# Reading a nanobody interface on a Nitrosomonas DUF3293 protein

Our starting design was a 119-residue nanobody that sat across the strands and neighbouring helices of its target, a DUF3293 domain-containing protein from Nitrosomonas. Every structure and effect described here came from modelling, and none was checked by experiment.

Target sequence: MLRIGSQSKSVATLLQATGNQNAAYITACNPASQMVTPEENQSATIQLYKQLAGYSKHLYPGESIDPAGEWPAEAGFLALGIDLATARTIGHAFGQNAIIWMNTDAISRLVLLR

Starting nanobody: QVQLQESGGGLVQAGGSLRLSCAASGFAKMWITRGWYRQAPGKEREFVAVIWMTPTWMYADSVKGRFTISRDNAKNTVYLQMNSLKPEDTAVYYCAASRMIQFTWIWYWGQGTQVTVSS

Here is the predicted structure of the unmutated complex.
Amino acid sequence: MLRIGSQSKSVATLLQATGNQNAAYITACNPASQMVTPEENQSATIQLYKQLAGYSKHLYPGESIDPAGEWPAEAGFLALGIDLATARTIGHAFGQNAIIWMNTDAISRLVLLR
Amino acid sequence: QVQLQESGGGLVQAGGSLRLSCAASGFAKMWITRGWYRQAPGKEREFVAVIWMTPTWMYADSVKGRFTISRDNAKNTVYLQMNSLKPEDTAVYYCAASRMIQFTWIWYWGQGTQVTVSS
Repeated sequence: MLRIGSQSKSVATLLQATGNQNAAYITACNPASQMVTPEENQSATIQLYKQLAGYSKHLYPGESIDPAGEWPAEAGFLALGIDLATARTIGHAFGQNAIIWMNTDAISRLVLLR
Repeated sequence: QVQLQESGGGLVQAGGSLRLSCAASGFAKMWITRGWYRQAPGKEREFVAVIWMTPTWMYADSVKGRFTISRDNAKNTVYLQMNSLKPEDTAVYYCAASRMIQFTWIWYWGQGTQVTVSS
């Protein structure tokens, strides 16, 4: 697990307010880092939401931004209170090479899915 | 800085319609995800609808078929068309924008607009 981000104070506040210990950011877009059609990304994003809703009561739609502008923005979800093993399994099922994981410190960590 | 302003709330009879607007300022012409949440008295804030930059959208089950989210890129504005309103739709509606940039999650919230649906 590789630390890759700064602390998100807003996520830390959400974790405390909801009584949750962890958060994951997961996308279904562009599996295996291969671009797919917008329609395919839409379908996968809806399916990801439905799966996450079975494990988390606190789901927040968002999108990841490539600050270099070389990769398109990807729709995804911040899910609170989902355990790491479940988050890894879901990310893998949607063809992702990695997910972002946070514990109570709300610092983003890269979790490789191999 | 990104600022979000909601408008369009009010009092409406059951079965009626309202259109909410969420105008954004402070973008460098890059869209960020915008969505609608609502909070009824004594309840947690709940997701209503979202529209992503990658022309993807999604609705909570409770509003599917009655609410439509849309955007006007020229005005940097997202809309929520609410039809067939029910008393249980009564809530403060919040516009939100959120993004993961440089691996840090950032929220932007509007101040909220009241929607009241009379029976």

We number each chain sequentially, without an antibody numbering scheme, and all mutations are in the binder. In CDR3, Met100 paired its backbone with target Glu63 and Ile65, while Trp105 and Trp107 lay by target Tyr60. CDR2 covered target Thr45, Tyr49 and Phe77, and Thr33 of CDR1 reached target Glu63. Each round was compared with the parent sequence, meaning the best design up to that point.

## Round 1

We begin with Phe103 to Tyr, at a CDR3 residue that rested against target Ile4 and hydrogen-bonded through its backbone to target Ser108. Predicted binding was essentially unchanged, so the parent sequence stayed. Tyrosine kept both contacts and added target Ile100, suggesting that either aromatic ring fitted here.

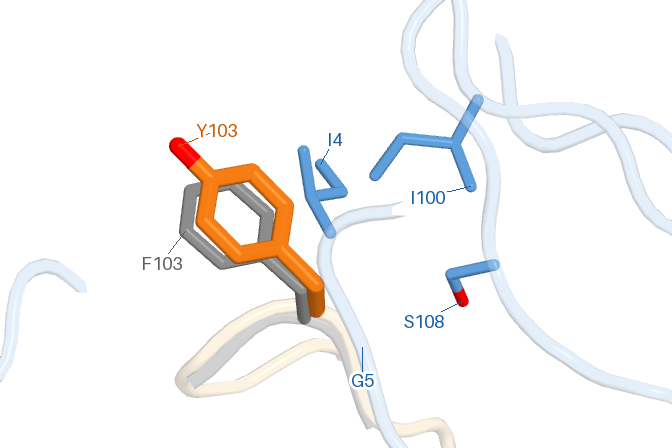
Phe103 to Tyr, with the old side chain gray, the new one orange, and target Ile4, Gly5, Ile100 and Ser108 blue. The close-ups each come from a single predicted structure, whose polar contacts are dashed; the text goes by what most predictions agree on, which may be fewer bonds.

## Round 2

Next came Trp52 to Tyr and Trp57 to Thr, both in CDR2. Trp52 lay against target Thr45, Pro61, Ala75 and Phe77 and hydrogen-bonded to the target's Gly62 backbone; the Trp57 backbone bonded to target Gln42. Computed binding went down sharply, and no reliable pose emerged. Tyrosine probably could not reproduce the indole's breadth and hydrogen bond, although either mutation may have contributed.

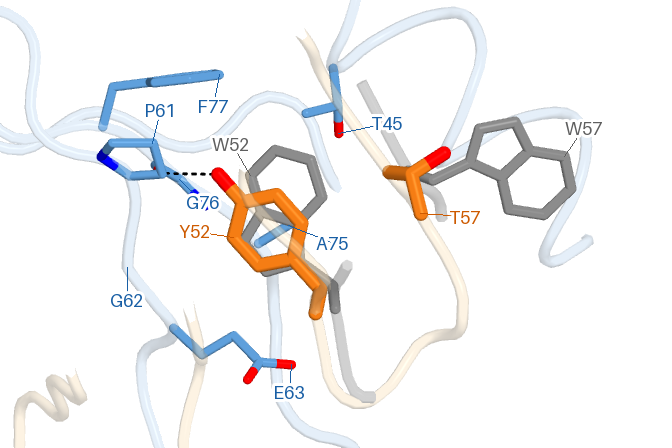
Trp52 to Tyr and Trp57 to Thr, near target Thr45, Pro61, Gly62 and Phe77.

## Round 3

Ser98 to Phe replaced a small CDR3 residue that hydrogen-bonded to the backbone of target Pro61. The mutation was predicted to be deleterious. The ring pressed against target Pro61 and Gly62, but the serine's bond disappeared, as did one between framework Glu44 and target His58. Bulk seemed to fit poorly so close to the target strand.

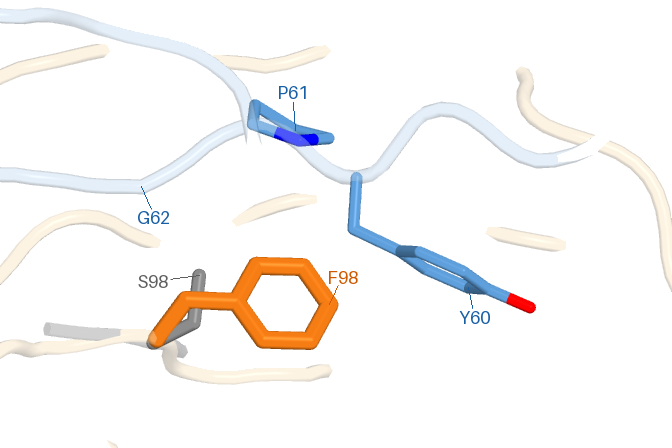
Ser98 to Phe, beside target Tyr60, Pro61 and Gly62.

## Round 4

Met100 to Ser was paired with Phe103 to Leu. Besides its backbone pairing, Met100 nestled among target Tyr25, Ser64 and Ile100, while Phe103 touched target Ile4. The pair was predicted to destabilize the complex severely, and the binder could not be placed with confidence. Both mutations removed nonpolar surface from CDR3, a plausible cost that we cannot divide between them.

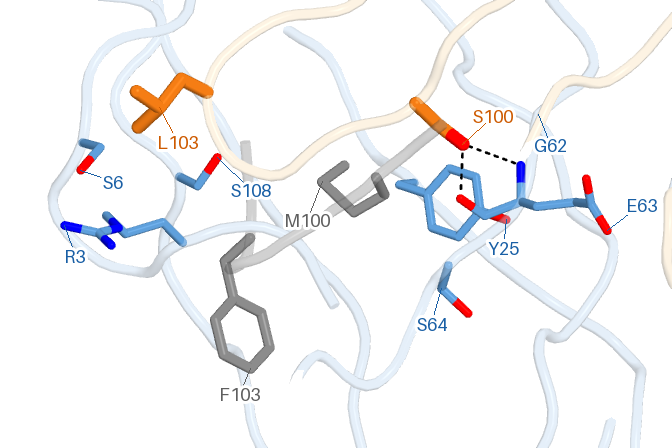
Met100 to Ser and Phe103 to Leu, with target Tyr25, Ser64 and Ser108.

## Round 5

Here Thr54 to Asn accompanied Met100 to Tyr. Thr54, in CDR2, only grazed target Ala73 and Ala75, whereas Met100 occupied the patch by target Tyr25. Predicted binding was greatly reduced, with no dependable pose. A rigid ring may not fit where flexible methionine did, though the asparagine was not tried separately.

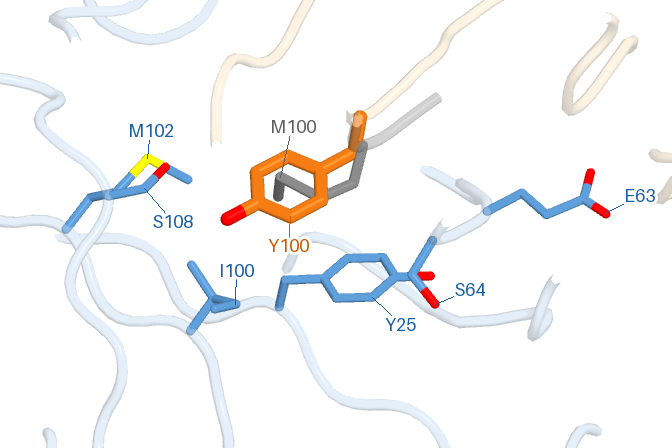
Met100 to Tyr, among target Tyr25, Ser64, Ile100 and Met102.

## Round 6

Arg99 to Ala shortened a CDR3 side chain that leaned on target Ile65. Computed binding went up, and this variant became the parent sequence. Alanine still touched target Ile65, Trp52 gained contact with target Glu63, and the Trp105 backbone bonded to target Ser10, although Glu44 lost its bond to target His58. Arginine's length and charge were apparently unnecessary beside a nonpolar partner.

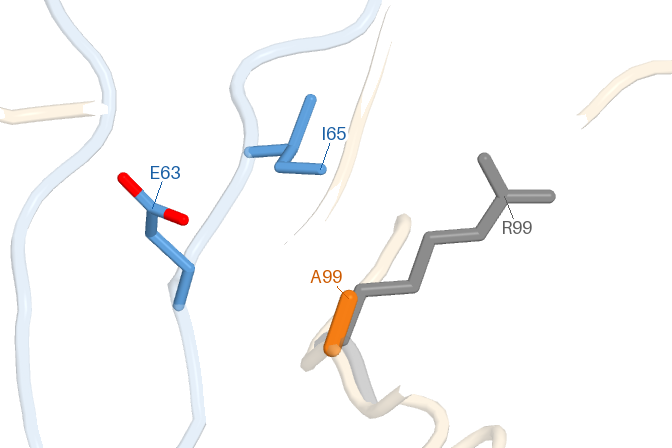
Arg99 to Ala, next to target Glu63 and Ile65.

## Round 7

With Ala99 in place, we come to Trp105 to Ser. This CDR3 tryptophan touched target Val11, Tyr25, Tyr60, Gly62 and Leu78, and its backbone bonded to target Ser8 and Ser10. The mutation was predicted to be highly damaging, leaving the binder's position uncertain. Serine presumably left a largely hydrophobic pocket unfilled.

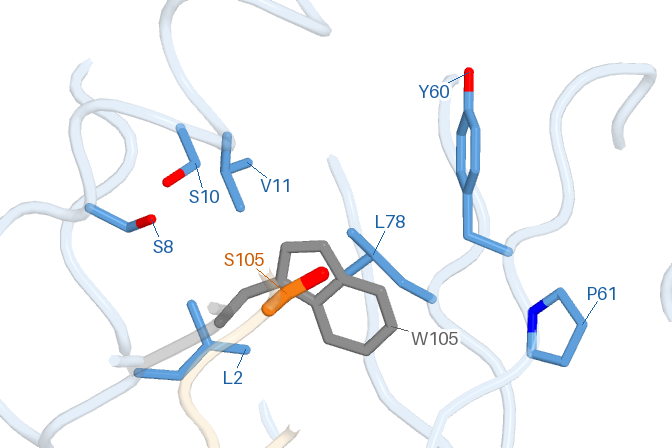
Trp105 to Ser, with target Ser8, Val11, Tyr60 and Leu78.

## Round 8

Back in CDR2, the mutations were Thr56 to His and Met58 to Gly. Thr56 hydrogen-bonded to target Gln42 and touched target Thr45; Met58 lay across target Tyr49 and Phe77. Computed binding fell steeply, and no trustworthy pose resulted. Glycine would uncover those aromatic rings and histidine might crowd the helix, so either could be responsible.

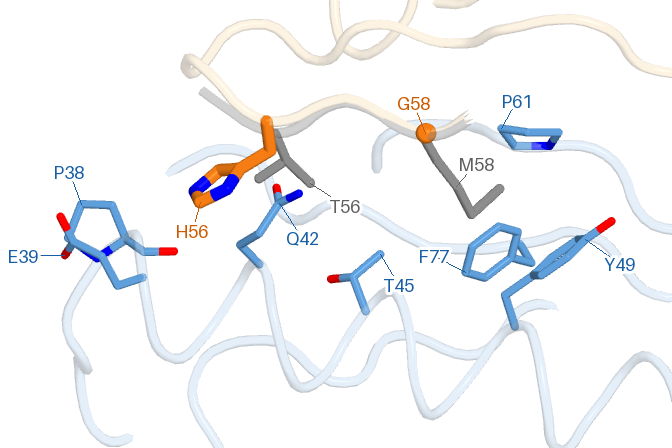
Thr56 to His and Met58 to Gly, overlaid on the parent's pose near target Gln42, Thr45, Tyr49 and Phe77.

## Round 9

Pro55 to Arg arrived with Met100 to Asp. The CDR2 proline touched target Pro38, and Met100 held its usual place by target Tyr25 and Ile100. Together they were predicted to be strongly deleterious. The binder shifted, Arg55 merely brushed target Gln42, and Asp100 lost the backbone pairing and only skimmed target Met1. A charge was probably unwelcome in methionine's nonpolar site, though losing proline may also have mattered.

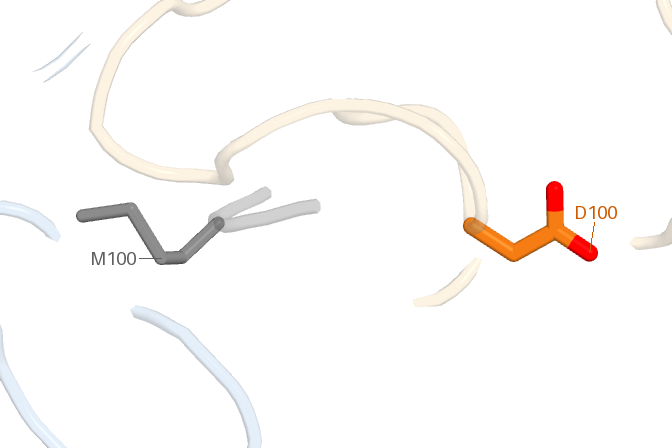
Met100 to Asp, with the parent binder overlaid on the variant's pose and no target residue near enough to draw.

## Round 10

This round combined Ser98 to Tyr with Phe103 to Gln. Ser98 bonded to the target's Pro61 backbone, and Phe103 now touched target Ile4 and Ile100. Predicted binding was much reduced. Tyr98 met target Tyr60 and Pro61, Gln103 exchanged target Ile4 for target Arg3, and Ala99, Thr104 and Trp107 each lost contact with a partner. Bulk at 98, polarity at 103, or both may have unsettled CDR3.

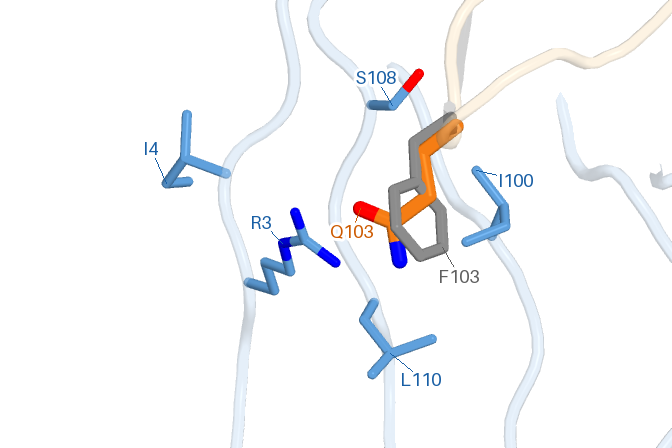
Phe103 to Gln, beside target Arg3, Ile4, Ile100 and Ser108.

## Round 11

Then came Ile32 to Leu in CDR1 and Val50 to Thr in CDR2. Ile32 scarcely reached target Ile65, while Val50 rested on target Pro61. The pair was predicted to be neutral and was not carried forward. Leu32 remained peripheral, Thr50 kept the proline contact, and Thr33 joined it there. Preserving side-chain size probably left the fit intact.

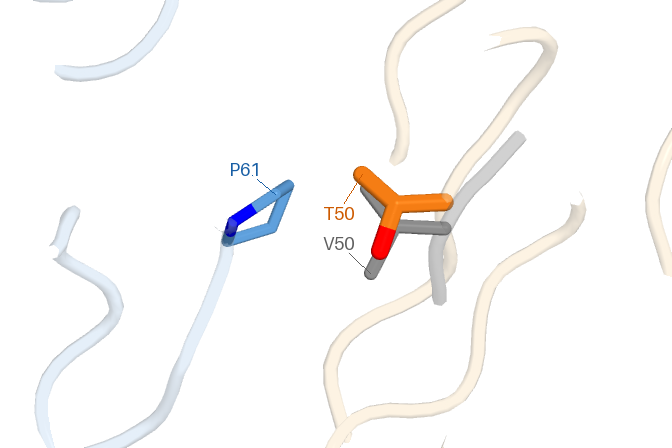
Val50 to Thr, against target Pro61.

## Round 12

Trp105 to Gln returned us to the pocket lined by target Val11, Tyr25, Tyr60 and Leu78. This mutation was predicted to destabilize the complex greatly, and no convincing pose was found. Glutamine is longer than serine and can donate hydrogen bonds, yet it fared similarly, suggesting that the pocket needed a broad nonpolar ring.

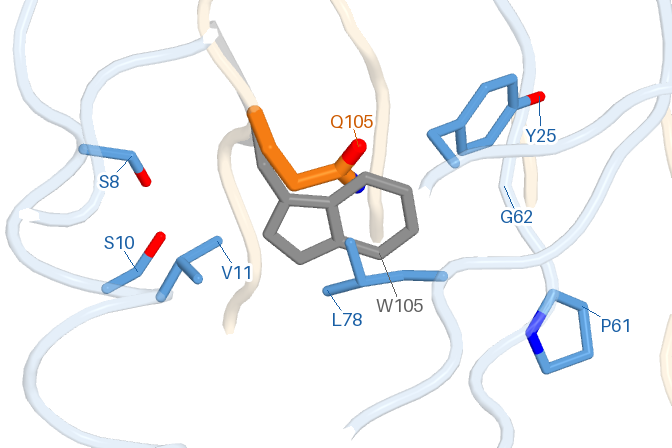
Trp105 to Gln, among target Val11, Tyr25, Gly62 and Leu78.

## Round 13

Met58 to Phe and Met100 to Ser changed two methionines, the first on target Tyr49 and Phe77, the second on target Tyr25, Ser64 and Ile100. Computed binding dropped far below that of the parent sequence, without a reliable pose. Serine at 100 was shared with round 4, making it the likelier culprit, but the effect of Phe58 alone remained unknown.

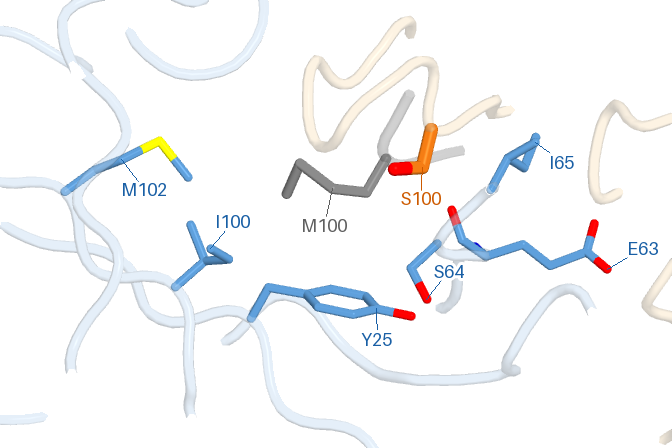
Met100 to Ser, with target Tyr25, Glu63, Ser64, Ile65 and Ile100.

## Round 14

In CDR3, Ser98 to Gly came with Thr104 to Val. The serine bonded to the target's Pro61 backbone, and the threonine touched target Ser8. The combination was predicted to be beneficial, and both mutations entered the parent sequence.

Gly98 lightly touched target Pro61 through Glu63, and Val104 stayed on target Ser8. Trp107 reached target Pro61 and replaced Trp105 in bonding to target Ser10, while framework Tyr37 bonded to the target's Leu59 backbone. Glycine may have let the loop settle, consistent with the poor showing of rings at 98, but valine could share the credit.

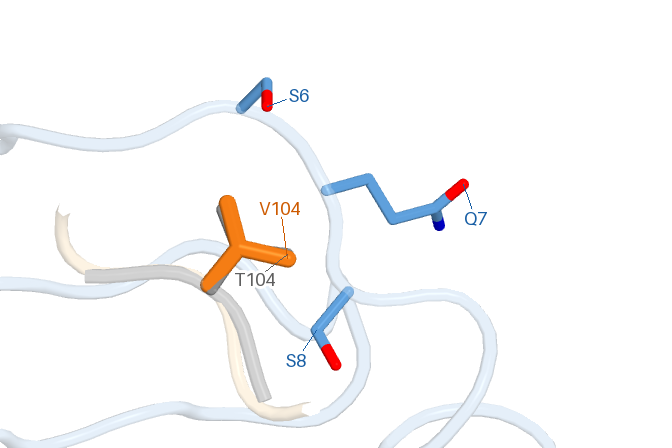
Thr104 to Val, alongside target Ser6, Gln7 and Ser8.

## Round 15

Ile32 to Arg was tried with Thr54 to His. In this parent, Ile32 grazed target Glu63 and Ile65, and the Thr54 backbone bonded to that same glutamate. Predicted binding was improved, and both mutations were carried forward.

His54 made no lasting target contact, but Arg32 bonded to target Glu63, and Trp31 settled against target Glu63 and Ile65. The arginine's bond came from its backbone, so we should not assume a salt bridge. Contact with the glutamate moved from CDR2 toward CDR1, which may explain the gain without telling us which mutation caused it.

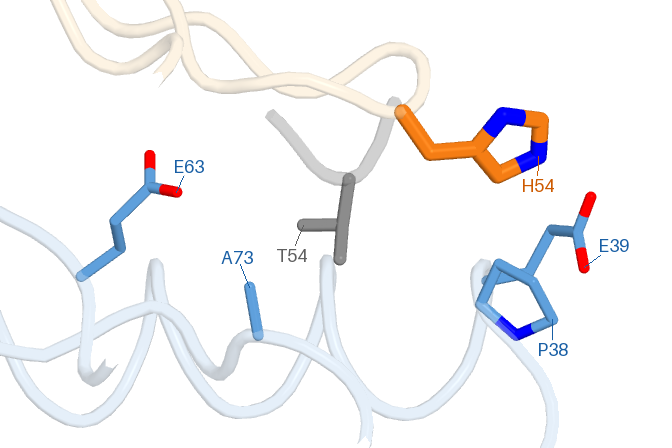
Thr54 to His, with target Pro38, Glu39, Glu63 and Ala73.

## Round 16

Thr33 to Val swapped a hydroxyl for a methyl in CDR1. The threonine touched target Gly62 and Glu63, bonding to the glutamate through both backbone and side chain. The swap was predicted to be severely damaging. Valine kept the packing but lost those bonds, and Gly98 lost its backbone pairing with target Glu63. Since the shapes are so similar, the hydroxyl probably anchored this polar network.

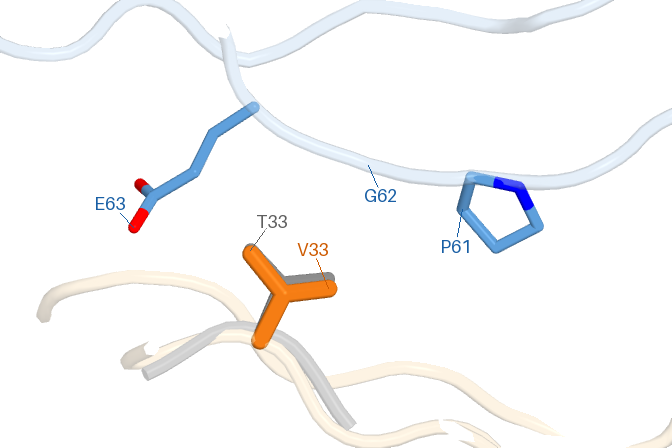
Thr33 to Val, beside target Pro61, Gly62 and Glu63.

## Round 17

Ala99 to Glu and Gln102 to Asp placed two acids in CDR3. Ala99 now only brushed target Glu63 and Ile65, and Gln102 rested on target Pro67. Computed binding went down by a wide margin. Glu99 contacted target Ile65, but Asp102 hardly reached target Pro67, Trp31 lost its contacts, and Arg32 lost its backbone bond. Repulsion from target Glu63 was a plausible cause, though neither acid was tried alone.

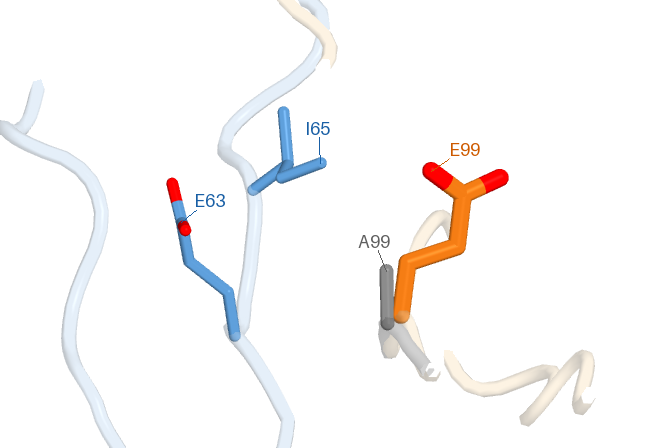
Ala99 to Glu, near target Glu63 and Ile65.

## What this target wants from a binder

The best design in the series was that of round 15, with predicted binding greatly improved over the start. It carried Ile32 to Arg, Thr54 to His, Ser98 to Gly, Arg99 to Ala and Thr104 to Val, and its interface was modelled with confidence.

Final nanobody: QVQLQESGGGLVQAGGSLRLSCAASGFAKMWRTRGWYRQAPGKEREFVAVIWMHPTWMYADSVKGRFTISRDNAKNTVYLQMNSLKPEDTAVYYCAAGAMIQFVWIWYWGQGTQVTVSS

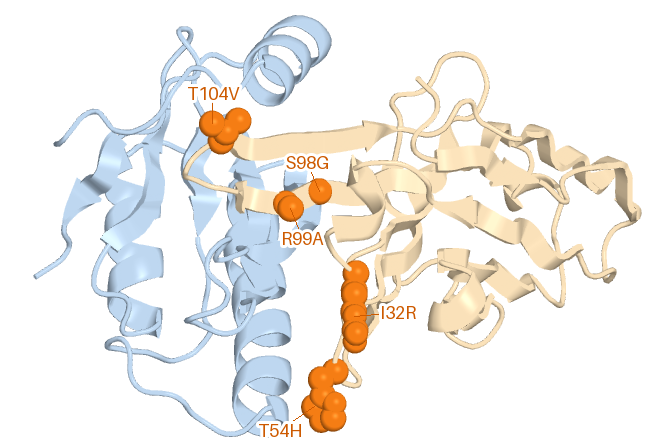
The whole final complex, with the target pale blue, the binder pale orange and side chains that differ from the start as orange spheres.

The predictions favored a binder that hydrogen-bonds along target Gly62 to Ile65 and covers the nonpolar patches nearby. The clearest preferences, each shown by single mutations, were tryptophan at binder position 105 and threonine, with its hydroxyl, at 33. Paired mutations pointed less directly to flexible, nonpolar methionine at 100, and to keeping Trp52, Thr56 and Met58 against the target's helix and adjoining strands.

Around those anchors, the models favored small residues at binder positions 98 and 99, accepted phenylalanine or tyrosine at 103, and tolerated size-preserving changes at 50 and 104. They argued against rings at 98, smaller polar residues in place of the hydrophobic anchors and, more tentatively, added negative charge near target Glu63.